Researcher: The target is protein NinG, and the binder is an antibody Fv. Where do they meet?

Target sequence: MSKSKLVKKLDQIFSKYIRWYYADANGYVSCYTCGTTKPVKEMQAGHFQSRRHYATRWLSDNCRPQCVKCNMFMQGNIWIYGNKLKAEIGEDKFDKLIQLSNTSVKRSKQDYEDMIKYYKDELNKFM

Starting Fv: VH: EVQLVESGGGLVQPGRSLRLSCAASGFTFKDHAMHWARQVPGKGLEWVSGINPAREITEYADSVKGRFAMSRDNAKNSLYLEMNSLRTEDTALYYCAKKGAKESGDFHNGLDVWGQGTTVTVSS VL: DIQMTQSPSSLSASVGDRVTITCRASQSIEKFFSWYQQKPGKAPKLLINSASTLASGVPPWFSGSGSGTDFTLTISSLQPEDFATYYCQQHYLIPWTFGQGTKVEIK

Modeller: The site joins the target's last helix and terminal Met127 to the region around Trp20 and Lys41. Heavy-chain and light-chain residues together surround Met127. Numbering is sequential along each chain, not by an antibody scheme. The structures, and whether a mutation strengthens, weakens or preserves binding, are computed rather than measured.

Researcher: Does binding get worse or better with heavy-chain E59D and F107L plus light-chain L93D?

Modeller: Worse, most likely. In the starting design, heavy-chain Glu59 forms a salt bridge with target Lys120, heavy-chain Phe107 rests against target Phe126, and light-chain Leu93 meets target Asp121. The mutant has no reliable pose, but shorter side chains could lose reach, and light-chain Asp93 could repel Asp121.

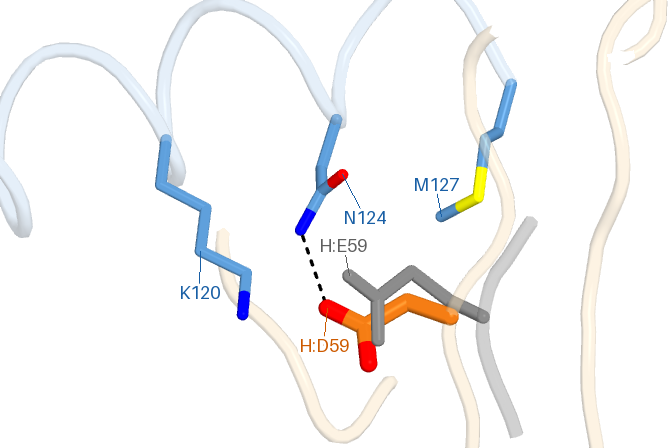
Heavy-chain E59D near target Lys120, Asn124 and Met127, with the old side chain gray, the new one orange and target residues blue. Throughout, dashed lines are the polar contacts of just the one model drawn; only those that persist from model to model count as bonds in the text.

Researcher: Would heavy-chain G50N, A54D and K99R bind more weakly than the incumbent, or more strongly?

Modeller: Much more weakly, by prediction. In the incumbent's CDR-H2, Gly50 grazes target Met127 and Ala54 lies against target Trp20 and Lys41. Lys99 in CDR-H3 hydrogen-bonds to the target backbone at Lys125 and Met127. Added bulk or charge in CDR-H2 may fit poorly, but without a dependable structure the cause stays open.

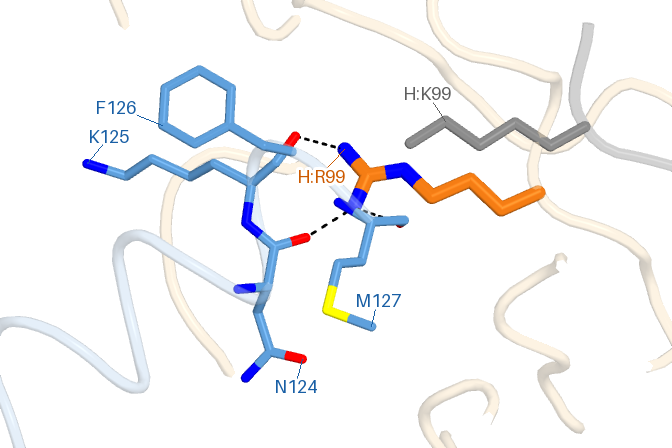
Heavy-chain K99R with target Asn124, Lys125, Phe126 and Met127.

Researcher: Do heavy-chain K30G and light-chain Y92I hurt binding?

Modeller: Yes, they are predicted to hurt it. Heavy-chain Lys30 only brushes target Tyr28, whereas Tyr92 in CDR-L3 lies against target Lys125. An aromatic ring offers a lysine's long hydrocarbon stem a broad surface that isoleucine may not match, though the mutant's placement is uncertain.

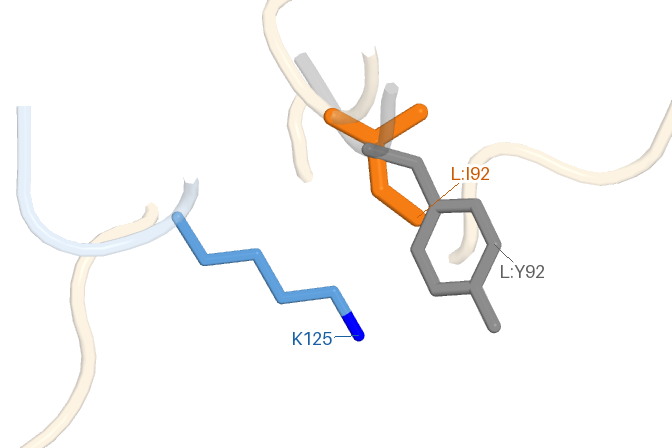
Light-chain Y92I with target Lys125.

Researcher: Would heavy-chain K30V, N52I and K99M outcompete the incumbent?

Modeller: No, this mutant is expected to lose badly, and no convincing pose emerges. Heavy-chain Asn52 ordinarily sits just within reach of target Trp20, Phe126 and Met127, where a branched isoleucine might fit awkwardly. Methionine also cannot donate the hydrogen bonds that heavy-chain Lys99 gives the target backbone.

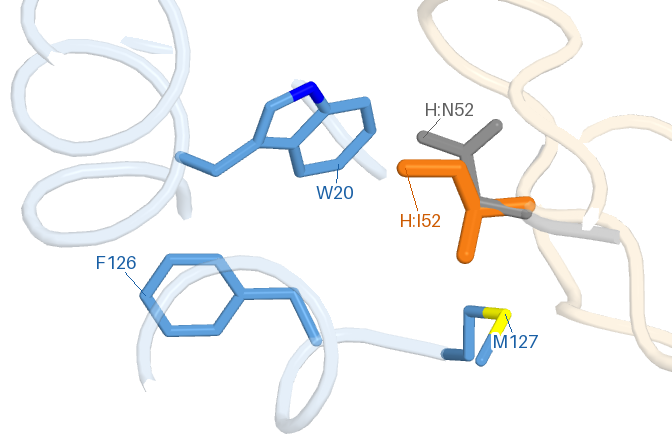
Heavy-chain N52I, laid onto the incumbent's pose, with target Trp20, Phe126 and Met127.

Researcher: Is binding worse or better with heavy-chain A54S, E56D and I57L, all in CDR-H2?

Modeller: Most likely neither, so the incumbent stays. Ser54 loses alanine's contacts with target Lys41. Glu56 bonds to target Lys16, Arg19 and Trp20, while Asp56 instead makes a salt bridge with Lys16. Leu57 keeps isoleucine's contacts with target Leu123 and Met127. Heavy-chain Glu59 gains a hydrogen bond to target Asn124, and heavy-chain Arg55 is no longer near the like-charged Lys41. Gains and losses seem to cancel.

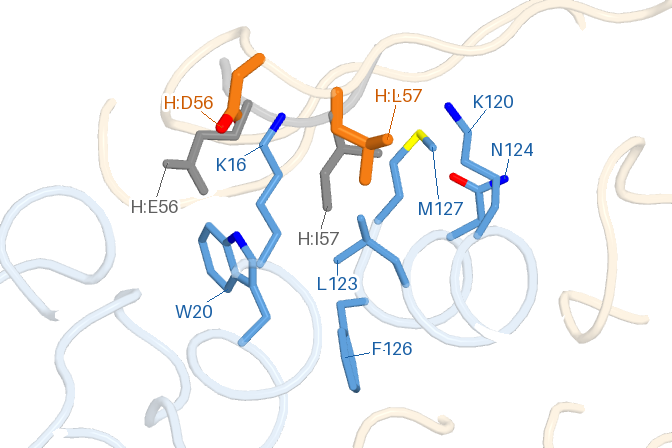
Heavy-chain I57L and E56D with target Lys16, Trp20, Leu123, Asn124 and Met127.

Researcher: Would heavy-chain I57F with light-chain L93Y make binding weaker or stronger?

Modeller: Far weaker, most likely. Heavy-chain Ile57 nestles against target Leu123 and Met127, and light-chain Leu93 against target Asp121. Aromatic rings may be too large for one or both spots, although there is no trustworthy mutant structure to confirm crowding.

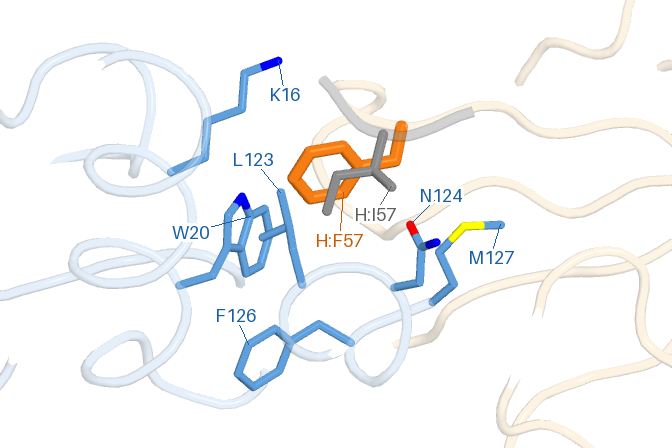
Heavy-chain I57F with target Trp20, Leu123, Phe126 and Met127.

Researcher: Do heavy-chain D31K, P53Q and S104R hurt binding?

Modeller: No, they are predicted to help greatly, and this mutant becomes the incumbent. In CDR-H1, Lys31 touches target Asn26, as aspartate does. In CDR-H2, Pro53 only skims target Trp20, but Gln53 hydrogen-bonds to the backbone of target Ala25. In CDR-H3, Ser104 has no lasting contact, while Arg104 reaches target Tyr22. Heavy-chain Ala54 lets go of target Lys41, and heavy-chain Arg55 no longer sits near that positive charge. Longer polar side chains plausibly widen the interface, but no single mutation can take the credit.

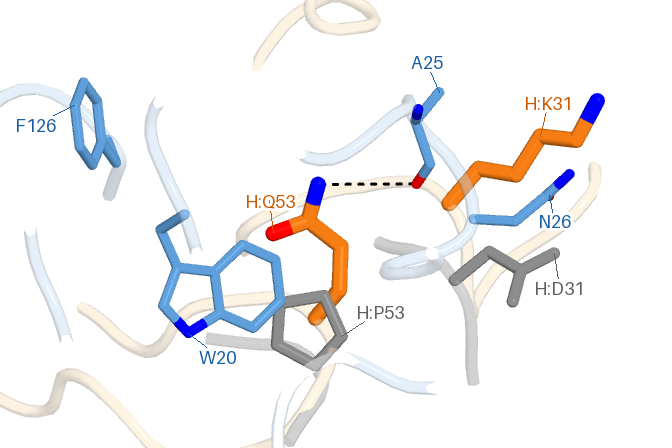
Heavy-chain D31K and P53Q with target Trp20, Ala25, Asn26 and Phe126.

Researcher: Would heavy-chain G50R with light-chain F32G and Y92L outcompete this new incumbent?

Modeller: No, it would plausibly lose by a wide margin. Light-chain Phe32 and Tyr92 both lean on target Lys125, and both rings are removed. Arginine also puts a long, charged side chain where heavy-chain Gly50 borders target Met127. Either change could explain why the mutant cannot be placed reliably.

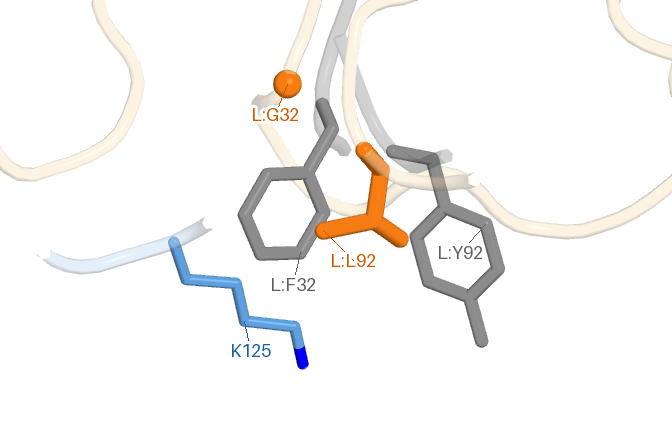
Light-chain Y92L and F32G with target Lys125.

Researcher: Does binding get worse or better with heavy-chain E56I and I57M?

Modeller: Much worse, most likely. Isoleucine cannot reproduce heavy-chain Glu56's salt bridge to target Arg19 or its side-chain hydrogen bond to Trp20. Flexible methionine may also fill the target's patch of Trp20, Leu123, Phe126 and Met127 less snugly than heavy-chain Ile57. The new contacts are too uncertain to describe.

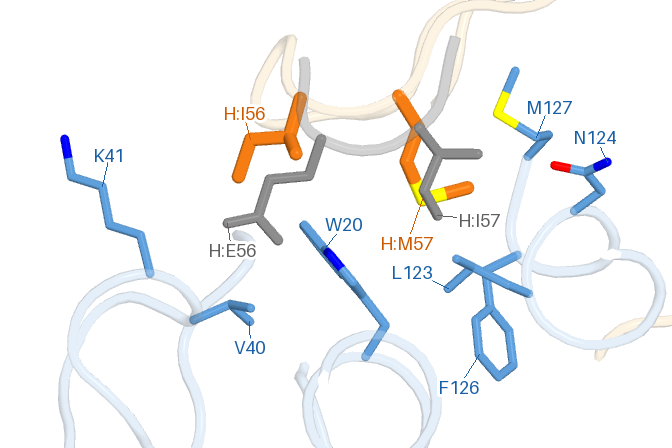
Heavy-chain I57M and E56I with target Trp20, Lys41, Leu123, Phe126 and Met127.

Researcher: Would heavy-chain K102L and F107D, in CDR-H3, bind more weakly or more strongly?

Modeller: Probably neither; the predictions are roughly equal, and the incumbent stays. Position 102 just grazes target Ala25 with either side chain. Asp107 gives up phenylalanine's packing against target Phe126 and only brushes Lys125, while heavy-chain Ala54 regains its backbone hydrogen bond to target Lys41. That ring appears dispensable here, or its loss is offset.

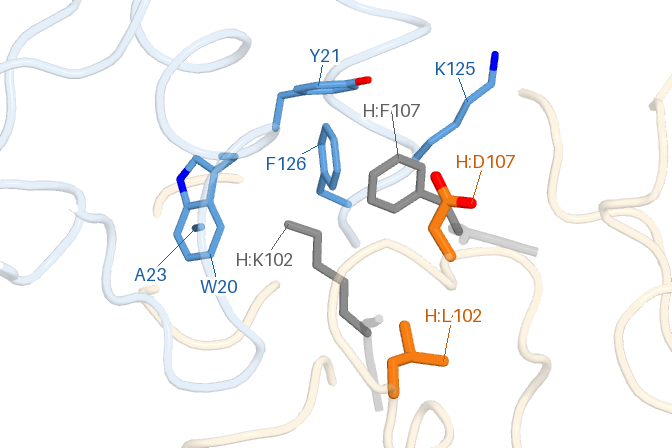
Heavy-chain F107D and K102L with target Trp20, Tyr21, Ala23, Lys125 and Phe126.

Researcher: Do heavy-chain K99R and N109G, also in CDR-H3, hurt binding?

Modeller: No, they improve predicted binding, and both are carried forward. Arg99 keeps lysine's hydrogen bonds to the target backbone at Lys125 and Met127, though not its packing against Met127. Neither Asn109 nor Gly109 holds a steady target contact. Elsewhere, heavy-chain His35 gains a hydrogen bond to Met127's backbone, heavy-chain Trp47 in the framework settles against Met127, and heavy-chain Lys102 bonds to the backbone of target Tyr21. Heavy-chain Glu56 loses its salt bridge to target Arg19, and heavy-chain Glu59 its packing against target Asn124.

Glycine may let the loop rearrange around arginine. K99R also appears in the losing mutant with G50N and A54D, so the accompanying mutations evidently matter.

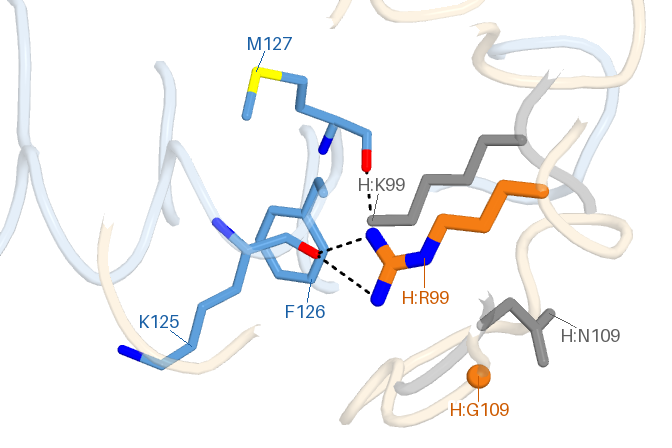
Heavy-chain K99R and N109G with target Lys125, Phe126 and Met127.

Researcher: Would heavy-chain I57L with light-chain Y92D and L93G outcompete that incumbent?

Modeller: No, plausibly it would lose. Heavy-chain Leu57 keeps target Leu123 and Phe126 but loses Met127. Light-chain Asp92 trades tyrosine's packing and backbone hydrogen bond with target Lys125 for a salt bridge, and light-chain Gly93 no longer reaches target Asp121. Heavy-chain Glu59 gains contacts with target Asn124, while heavy-chain Glu56 loses its backbone bond to target Lys16. The new charge pair apparently cannot repay the lost packing.

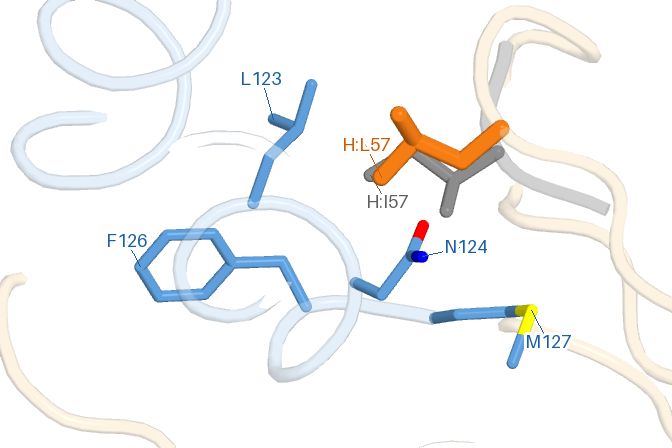
Heavy-chain I57L with target Leu123, Asn124, Phe126 and Met127.

Researcher: Is binding worse or better with heavy-chain N52R and I57W?

Modeller: Far worse, by prediction, with no credible bound arrangement. Heavy-chain Asn52 lightly touches target Phe126 and Met127, and heavy-chain Ile57 presses against the same pair. Two much larger side chains probably overfill that shared space.

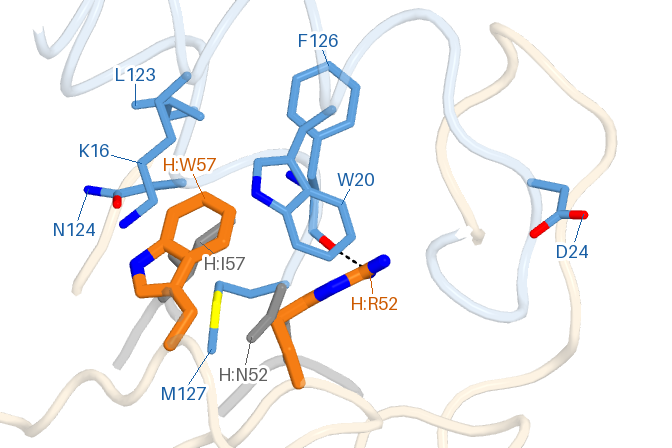
Heavy-chain I57W and N52R with target Trp20, Asp24, Leu123, Phe126 and Met127.

Researcher: Would heavy-chain Q53D and E56Y bind more weakly than the incumbent, or more strongly?

Modeller: Much more weakly, most likely. Heavy-chain Gln53 hydrogen-bonds to target Ala25's backbone, and heavy-chain Glu56 to target Trp20. Aspartate is shorter than glutamine and lacks its donor, while tyrosine swaps a carboxylate for a bulky ring. Both bonds may suffer, though the mutant's pose is unresolved.

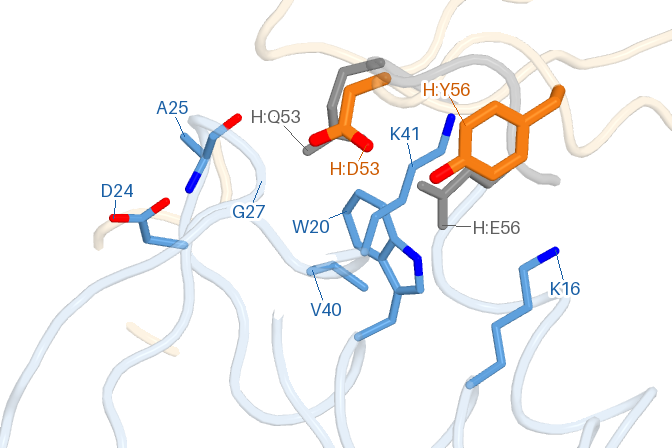
Heavy-chain E56Y and Q53D, laid onto the incumbent's pose, with target Lys16, Trp20, Asp24, Ala25 and Lys41.

Researcher: Which design is best overall?

Modeller: The one carrying heavy-chain D31K, P53Q, K99R, S104R and N109G, predicted to bind far better than the start.

Final Fv: VH: EVQLVESGGGLVQPGRSLRLSCAASGFTFKKHAMHWARQVPGKGLEWVSGINQAREITEYADSVKGRFAMSRDNAKNSLYLEMNSLRTEDTALYYCAKRGAKERGDFHGGLDVWGQGTTVTVSS VL: DIQMTQSPSSLSASVGDRVTITCRASQSIEKFFSWYQQKPGKAPKLLINSASTLASGVPPWFSGSGSGTDFTLTISSLQPEDFATYYCQQHYLIPWTFGQGTKVEIK

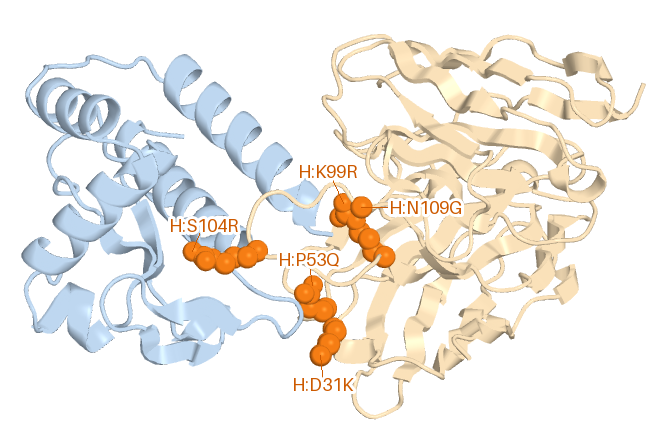
The whole final complex, with the target pale blue, the binder pale orange and side chains that differ from the start as orange spheres.

Researcher: What does this target want from a binder?

Modeller: The predictions favor enclosing target Met127 with heavy-chain Ala33, His35, Trp47 and Ile57 and light-chain Trp96, with a basic donor at heavy-chain 99 for the nearby backbone. They favor aromatic rings at light-chain 32 and 92 against target Lys125, leucine at light-chain 93, and acids at heavy-chain 56 and 59, facing target Trp20 and Lys120 respectively. Long polar side chains at heavy-chain 31, 53 and 104 cover the target's stretch from Trp20 to Asn26.

They disfavor enlarging heavy-chain 50 or 52, placing aromatics at heavy-chain 57, removing the acid at heavy-chain 56, and stripping the light-chain rings. Because every mutant combines changes, each single-position preference remains an inference.